# Side-chain changes in a nanobody designed against RecX

Sequence of the target, regulatory protein RecX from Lactobacillales: MQITKIEVQKKKQNRFNIYINDEFAFGVDEATLLKFALTKGTELTQDTIREIEQETQYQNAYQKALHFLNFKLRTAKEVYEKLEKLDLSDEVINQVLQQLMDHGFVNDQFYAESYVRENFALQKKGPKAVAFELKKKGVNDSIIQKALAEFDEATQLDQAIEIAQKYVDRQGNAPVKTVKQKVYGFLMQRGYDLDIVQSVISKLTFEKQEENEEELVMKQGERILKTLLSKYEATDSQVWYQLKGKLYQKGFSSSAIDEAIEKLKWESEEWI

Sequence of the starting nanobody: EVQLVESGGGLVQAGGSLRLSCVASGITGSLNFMAWYRQPPGNERDWVATILGDTTTYADSVKGRFTVSRDNAKNTLYLQMNSLEPEDTATYYCWDARRQIWGQGTLVTVSS

Predicted starting complex, target first:
Amino acid sequence: MQITKIEVQKKKQNRFNIYINDEFAFGVDEATLLKFALTKGTELTQDTIREIEQETQYQNAYQKALHFLNFKLRTAKEVYEKLEKLDLSDEVINQVLQQLMDHGFVNDQFYAESYVRENFALQKKGPKAVAFELKKKGVNDSIIQKALAEFDEATQLDQAIEIAQKYVDRQGNAPVKTVKQKVYGFLMQRGYDLDIVQSVISKLTFEKQEENEEELVMKQGERILKTLLSKYEATDSQVWYQLKGKLYQKGFSSSAIDEAIEKLKWESEEWI
Amino acid sequence: EVQLVESGGGLVQAGGSLRLSCVASGITGSLNFMAWYRQPPGNERDWVATILGDTTTYADSVKGRFTVSRDNAKNTLYLQMNSLEPEDTATYYCWDARRQIWGQGTLVTVSS
């Protein structure tokens, strides 16, 4: 069997129609044309035609994988899943993937490193959350740990303080103790380790919560005091003991409670 | 006809710099999927760097020293090599992923 004509396809300029004995035989892409050195007059056997058909299937998959990679970085798993949708054998998919990996177009280590850098610049999630997402994308644990080691605990601490302080600033009307508990949950949910979370909490500023706490503890203190004075006299130590206990149960700091009680005692003496 | 031609190789002393060029002829469109390789004397061809769209990746042995770039208007891929070491001595090749073709190579010799 001899090639009698090779012509470019009307709608796809990187594809060619091969004619054998003046009849259309098959289409190939440019890479297959070059690999088999196909020209007018080339003699072909059935075995060679079968090889060309197998190469055409491989090249179609390969070019679709390159197109998929053009949009953004992909893991090996993501490329595999894309090709799996094309009803290809695992052998063809693995051949394509191995070629892309060998040439550095698929690189899970580089993917993981880029993901970690982007996270610490933008999303500021902790290492547990980052590891979970990378594992979901098919990156193995050794690559994940190597990528995470690039960002030391000092960098993680600084980023966790930044997001935690913004979170604190939005909590305005809650007691300091309550806000600390919420920050603990917030950072743990974002994937930070316990020792980082404890260090962050010790370094936060609660200025707005302390200002609001003073106003809130006085207001609630006045309401509780009014109820207690229906049972006890203001000179009865039970009044102040129970008031302190009730305010402590609501999550106010000891210093804010003591200041409030001092002011409330002064105000009650003025009335008496 | 699609061809890749490397140039810019030569003899350089350790610590020096070279810039390699790979001119692509017969290619239409952008050079989005290109790679650099090197073949040390008597050894296999080793991957050096890849350009994929706007992303570049590098072998560990050349990170921080080598930089890949391209000029699509000139159909040219570049490899800037700094802080060269004798172990960088090799024939350097560019590779086009879409057509799966190699250039002819350009020899880089780094003397101690």

The site was a largely helical surface of RecX, with nonpolar side chains at Leu66, Leu69, Phe105 and Phe110 and polar ones at Gln63, Asn70 and His103. The nanobody approached it with its three binding loops (CDR1, CDR2 and CDR3) and the framework residues Tyr37 and Trp47. Residues are numbered sequentially along each chain, not by an antibody scheme.

All structures and binding outcomes were computed by a predictive model, and none was measured. Each trial altered the working design, the best up to that point, and was compared with it.

## Trial 1

What changing phenylalanine 33 to leucine and threonine 50 to phenylalanine did was sharply reduce predicted binding. In CDR1, Phe33 had rested against the target's Leu66, Asn70 and Phe105. In CDR2, Thr50 had hydrogen-bonded to the backbone of target His103. The variant could not be placed reliably and was dropped. A smaller side chain at 33 or a bulky one without a hydroxyl at 50 could have been responsible.

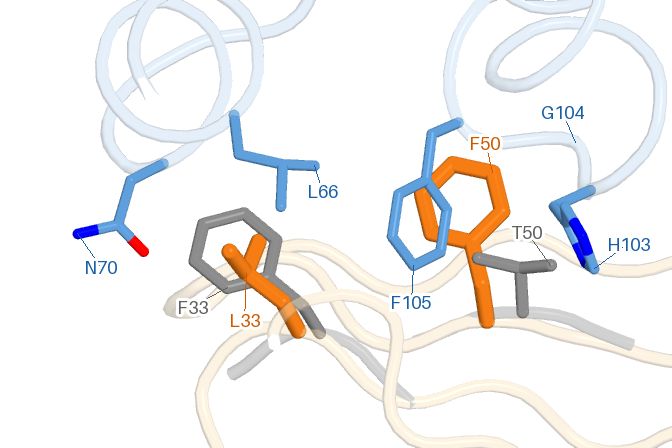
Phenylalanine 33 to leucine and threonine 50 to phenylalanine, with old side chains gray, new ones orange, and target residues Leu66, Asn70, His103 and Phe105 blue. Throughout, dashed lines are the polar contacts of just the one model drawn; some don't hold up in repeat predictions, and the text doesn't count them.

## Trial 2

Once threonine 56 was changed to phenylalanine, the binder was predicted to bind more tightly. This CDR2 position only grazed target Phe110 with either side chain, so the contacts did not explain the gain. The variant became the working design.

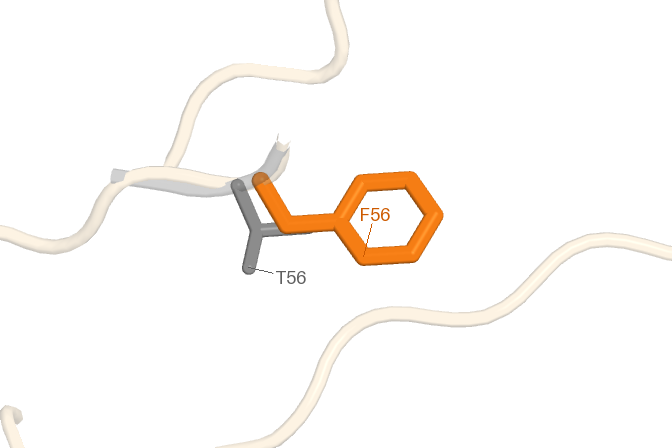
Threonine 56 to phenylalanine, with no target residue near enough to be drawn.

## Trial 3

With alanine 35 changed to asparagine, threonine 55 to leucine and glutamine 100 to asparagine, the modelled grip loosened greatly. Ala35 in CDR1 had brushed target His103, and Thr55 in CDR2 had leaned on Phe110. Gln100 in CDR3 had hydrogen-bonded to target Gln59, a reach that the shorter asparagine might lack. No dependable complex emerged to separate the effects, and none of the changes was kept.

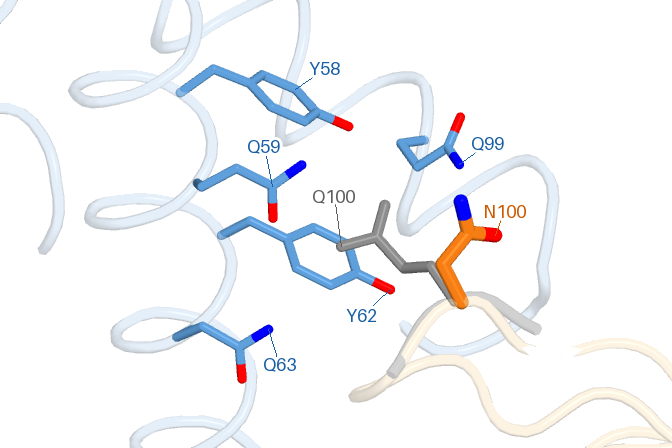
Glutamine 100 to asparagine, laid onto the earlier pose near target Gln59, Tyr62 and Gln63.

## Trial 4

Introducing three changes, phenylalanine 33 to histidine, leucine 52 to tyrosine and arginine 98 to tyrosine, greatly lowered the predicted affinity. Phe33 and the CDR2 residue Leu52 had both lain against target Phe105, while Arg98 in CDR3 had bonded through its backbone to target Gln63. Histidine may have been too polar for that nonpolar patch, but the variant's position was too uncertain to tell. It was discarded.

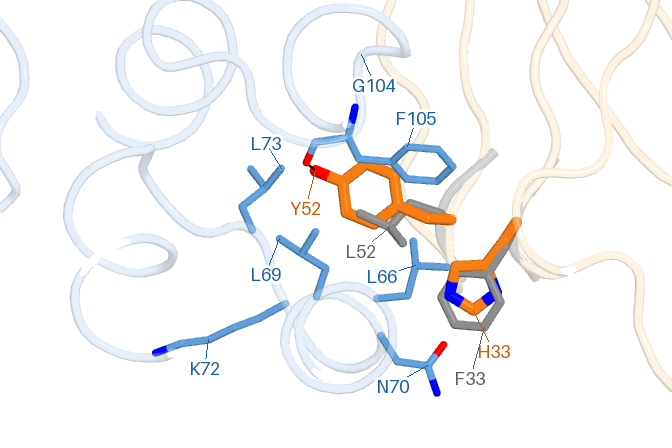
Leucine 52 to tyrosine and phenylalanine 33 to histidine, near target Leu66, Leu69 and Phe105.

## Trial 5

What leucine 52 to tyrosine produced on its own was much weaker predicted binding. Leu52 had fitted against the target's Leu69 and Phe105, and with tyrosine no trustworthy pose was found. The larger ring was perhaps hard to accommodate with the surrounding loops as they then stood. Leucine was retained.

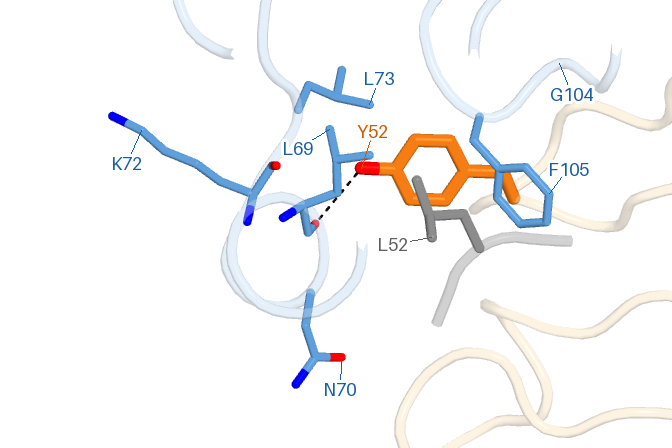
Leucine 52 to tyrosine, near target Leu69, Lys72, Leu73 and Phe105.

## Trial 6

The variant with leucine 52 changed to valine and alanine 97 to serine was predicted to bind far worse. Both original residues had touched target Phe105, Ala97 doing so from CDR3. Valine shortened one nonpolar side chain and serine made the other polar, and either might have weakened the packing. The binder had no clear placement, and the pair was rejected.

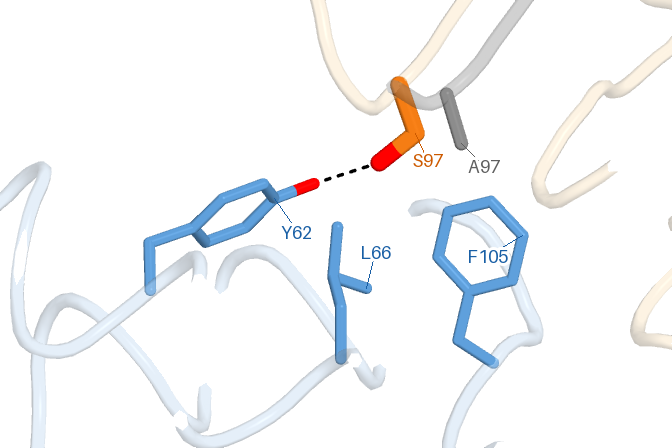
Alanine 97 to serine, near target Tyr62, Leu66 and Phe105.

## Trial 7

What changing leucine 52 to methionine and alanine 97 to glycine did was boost predicted binding. Met52 stayed on target Phe105 but left Leu69, which the binder's Phe33 now reached. Gly97 gave up alanine's contact with Phe105 while keeping its backbone hydrogen bond to target Tyr62, and the binder's Trp47 came away from target Gly104.

A flexible methionine and the missing methyl group may have let the loops settle better, although neither change was tested alone. Both entered the working design.

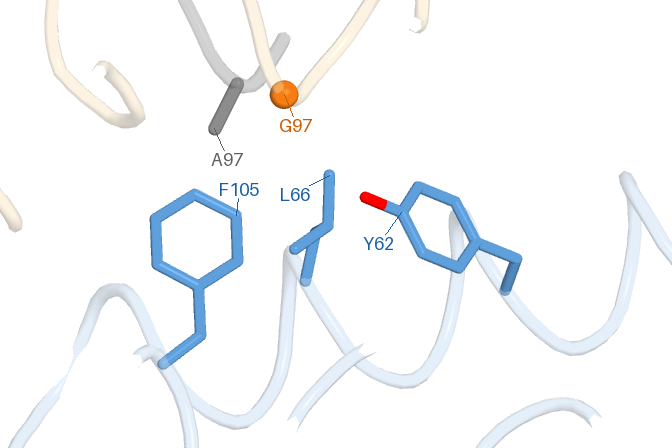
Alanine 97 to glycine, near target Tyr62, Leu66 and Phe105.

## Trial 8

Once arginine 98 was changed to leucine, the binder was expected to bind much more loosely, and no convincing complex formed. Arg98 had bonded to target Gln63 through its backbone, which leucine could also have done, so that contact did not account for the loss. Arginine stayed.

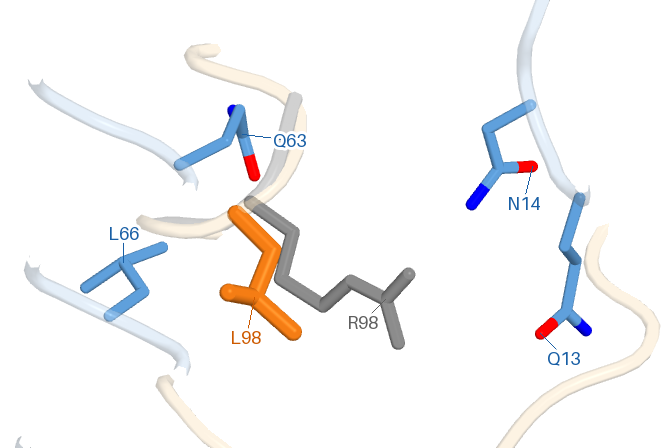
Arginine 98 to leucine, laid onto the earlier pose near target Gln63 and Leu66.

## Trial 9

With methionine 52 changed to tyrosine, aspartate 54 to glycine and threonine 55 to phenylalanine, the predicted grip tightened. Methionine had touched only target Phe105, whereas Tyr52 also lay against Leu69 and Leu73 and hydrogen-bonded to the backbone of Leu69 and Lys72. Phe55 kept the contact with target Phe110 and added Ser114. Position 54, also in CDR2, had no lasting contact before or after.

The binder shifted on the site. Its Tyr37 left target Asp102 and His103, while Trp47 met His103, Thr57 met Gly104 and Trp95 met Leu66. Arg98 now bonded to target Asn70.

Tyrosine offers a ring for nonpolar surfaces and a hydroxyl for exposed backbone, which suited this spot. Its failure in trial 5 suggested that it needed the changes made since or alongside it. All three changes were carried forward.

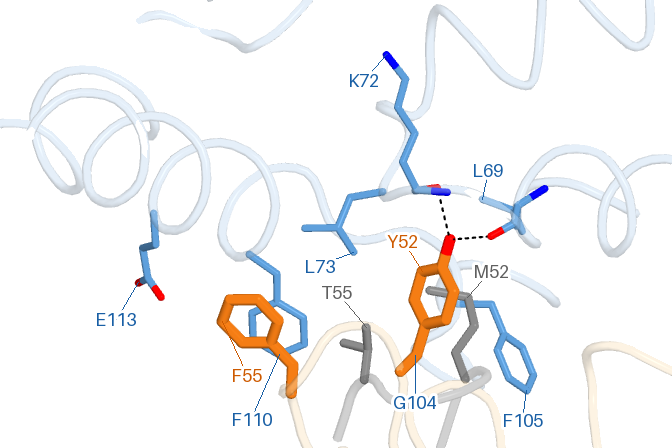
Methionine 52 to tyrosine and threonine 55 to phenylalanine, near target Leu69, Lys72, Leu73, Phe105 and Phe110.

## Trial 10

Introducing tyrosine 52 to proline, phenylalanine 55 to tyrosine and arginine 98 to lysine lowered the predicted affinity. Pro52 touched only target Phe105 and had no hydroxyl to offer the backbone. Tyr55 kept Phe110 but traded Ser114 for Leu73, and Lys98 bonded through its backbone to target Gln63 instead of holding Asn70. The binder moved and its Tyr37 regained hydrogen bonds to target Asp102 and His103, apparently without making up the loss. The working design stood.

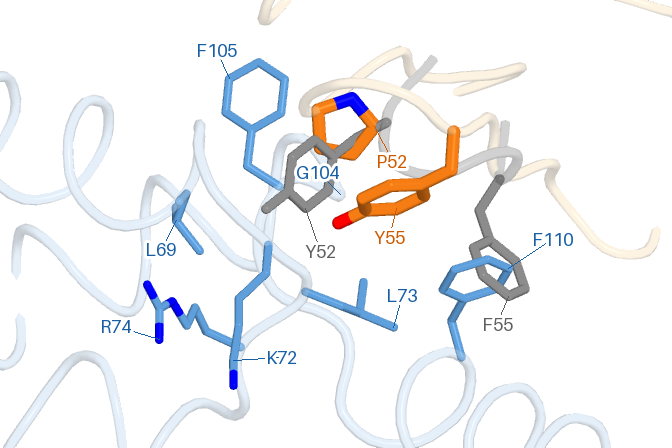
Tyrosine 52 to proline and phenylalanine 55 to tyrosine, near target Leu69, Leu73, Phe105 and Phe110.

## Trial 11

What threonine 50 to isoleucine, tyrosine 52 to glutamine and phenylalanine 55 to tyrosine produced together was weaker predicted binding. Ile50 lay on target Gly104 and Phe105 but lost threonine's bond to the His103 backbone. Gln52 preserved the bonds to the backbone of target Leu69 and Lys72, without the ring's packing. Tyr55 added contact with target Leu73 and a hydrogen bond to Glu118. These gains seemingly did not offset the losses at 50 and 52, and the set was not adopted.

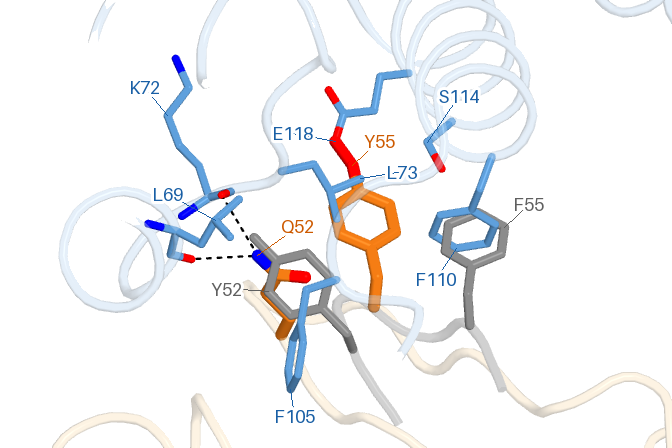
Tyrosine 52 to glutamine and phenylalanine 55 to tyrosine, near target Leu69, Lys72, Phe110 and Glu118.

## Trial 12

The variant with phenylalanine 33 changed to tryptophan, threonine 50 to valine and glycine 53 to asparagine was computed to bind far worse. Phe33 had sat among the target's Leu66, Leu69, Asn70 and Phe105, where tryptophan may have been too large. Valine lacked the hydroxyl of Thr50, and asparagine added bulk in CDR2 where Gly53 had skimmed target Leu73. With no reliable pose, the cause remained open, and the variant was set aside.

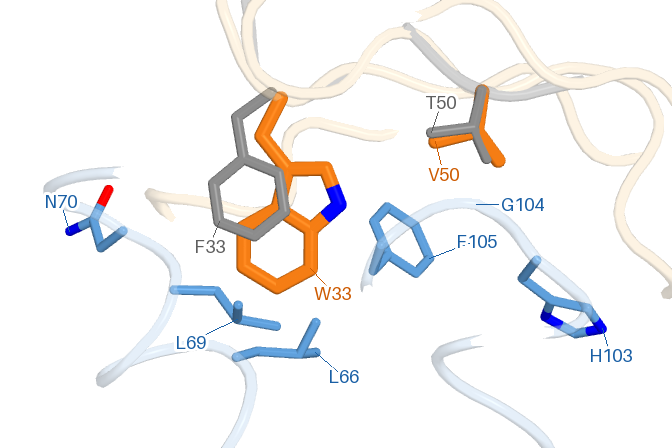
Phenylalanine 33 to tryptophan and threonine 50 to valine, laid onto the earlier pose near target Leu66, His103 and Phe105.

## Trial 13

What changing phenylalanine 55 to glycine and arginine 98 to leucine did was reduce predicted binding. Gly55 had no side chain to cover target Phe110 and Ser114. Leu98 lost the hold on target Asn70 and bonded through its backbone to Gln63. As the binder shifted, the unchanged Tyr52 also lost its bonds to the target backbone, suggesting that they depended on support from other positions. Neither change was kept.

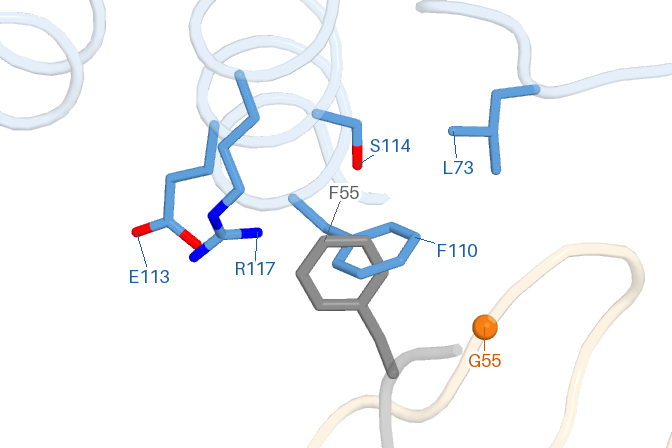
Phenylalanine 55 to glycine, near target Leu73, Phe110 and Ser114.

## Trial 14

Once tyrosine 52 was changed to aspartate and phenylalanine 55 to tyrosine, the binder was predicted to bind much more loosely. No credible pose remained. Tyr55 had been compatible with a defined complex in trials 10 and 11, so aspartate was the likelier cause. It would have put a short, charged group where the ring had covered target Leu69, Leu73 and Phe105. The pair was dropped.

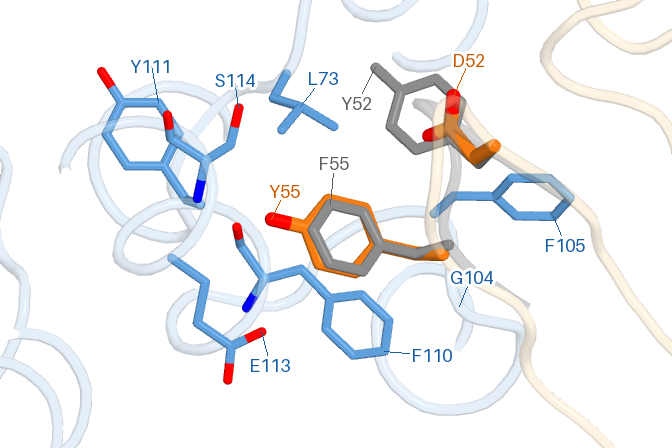
Tyrosine 52 to aspartate and phenylalanine 55 to tyrosine, laid onto the earlier pose near target Leu73, Phe105 and Phe110.

## Trial 15

With tyrosine 52 changed to asparagine, the modelled grip loosened greatly. Asn52 bonded to the backbone of target Gly104 but kept none of tyrosine's contacts. The binder moved, taking Phe33 off target Leu66 and Phe55 off Ser114. This single change showed how much the working design relied on Tyr52, presumably for both its reach and its nonpolar surface. Tyrosine was retained.

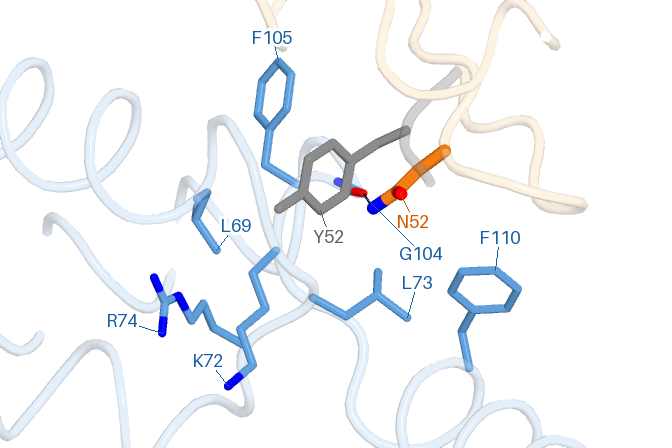
Tyrosine 52 to asparagine, near target Leu69, Lys72, Gly104 and Phe105.

## Trial 16

Introducing tyrosine 52 to leucine, phenylalanine 55 to threonine and phenylalanine 56 to threonine greatly lowered the expected affinity. These reversions removed the rings that had covered target Leu69, Leu73, Phe105 and Phe110, and the binder could no longer be placed with confidence. Only Gly54 and Gly97 still differed from the start, so the glycines appeared insufficient by themselves. The working design was unchanged.

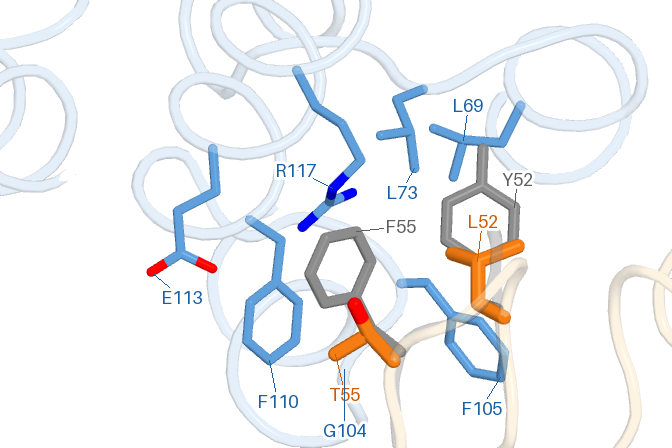
Tyrosine 52 to leucine and phenylalanine 55 to threonine, laid onto the earlier pose near target Leu69, Phe105 and Phe110.

## Trial 17

What phenylalanine 33 to tryptophan, threonine 50 to aspartate and tyrosine 52 to valine produced was far weaker predicted binding. All three original residues had met target Phe105. Tryptophan may have crowded it, aspartate brought a charge beside it, and valine lacked tyrosine's reach and hydroxyl. The pose was too uncertain to single out a cause, and the variant was rejected.

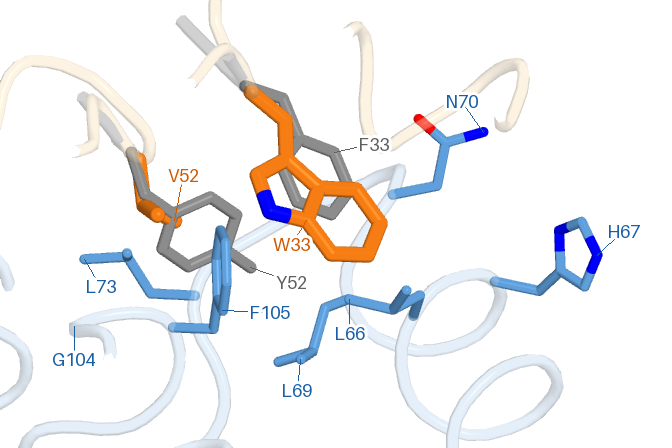
Phenylalanine 33 to tryptophan and tyrosine 52 to valine, laid onto the earlier pose near target Leu66, Leu69 and Phe105.

## The resulting design

The best design overall came from trial 9: EVQLVESGGGLVQAGGSLRLSCVASGITGSLNFMAWYRQPPGNERDWVATIYGGFFTYADSVKGRFTVSRDNAKNTLYLQMNSLEPEDTATYYCWDGRRQIWGQGTLVTVSS

It differed from the start at Tyr52, Gly54, Phe55, Phe56 and Gly97. It was predicted to bind far better than the starting nanobody, although confidence in its interface was only moderate.

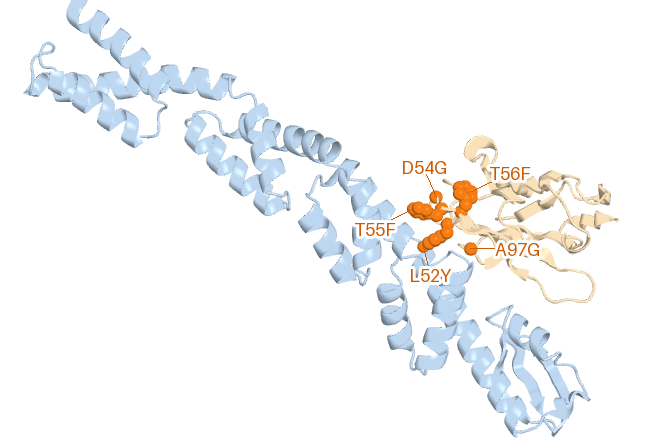
The final complex, with the target pale blue, the binder pale orange and the side chains that differ from the start as orange spheres.

## What the predictions favor

The predictions favored aromatic cover of the target's Leu66, Leu69, Leu73 and Phe105, supplied by the binder's Phe33, Tyr52 and Trp95, with Phe55 extending it to Phe110. Tyr52 had the clearest support, combining packing with hydrogen bonds to the target backbone, but only in the context of the other changes. Phe56 helped for reasons the contacts did not reveal, and the two glycines were never tested singly.

The favored polar residues were a small hydroxyl-bearing Thr50 at the target's His103 backbone, a long Arg98 at Asn70, and Gln100 at the Gln63 backbone. Restoring the bond between binder Tyr37 and target His103 did not rescue any variant.

The predictions argued against short or charged side chains at 52 and leucine at 98. They also disfavored replacing Phe33, Thr50 or Phe55, although that evidence came only from combined changes.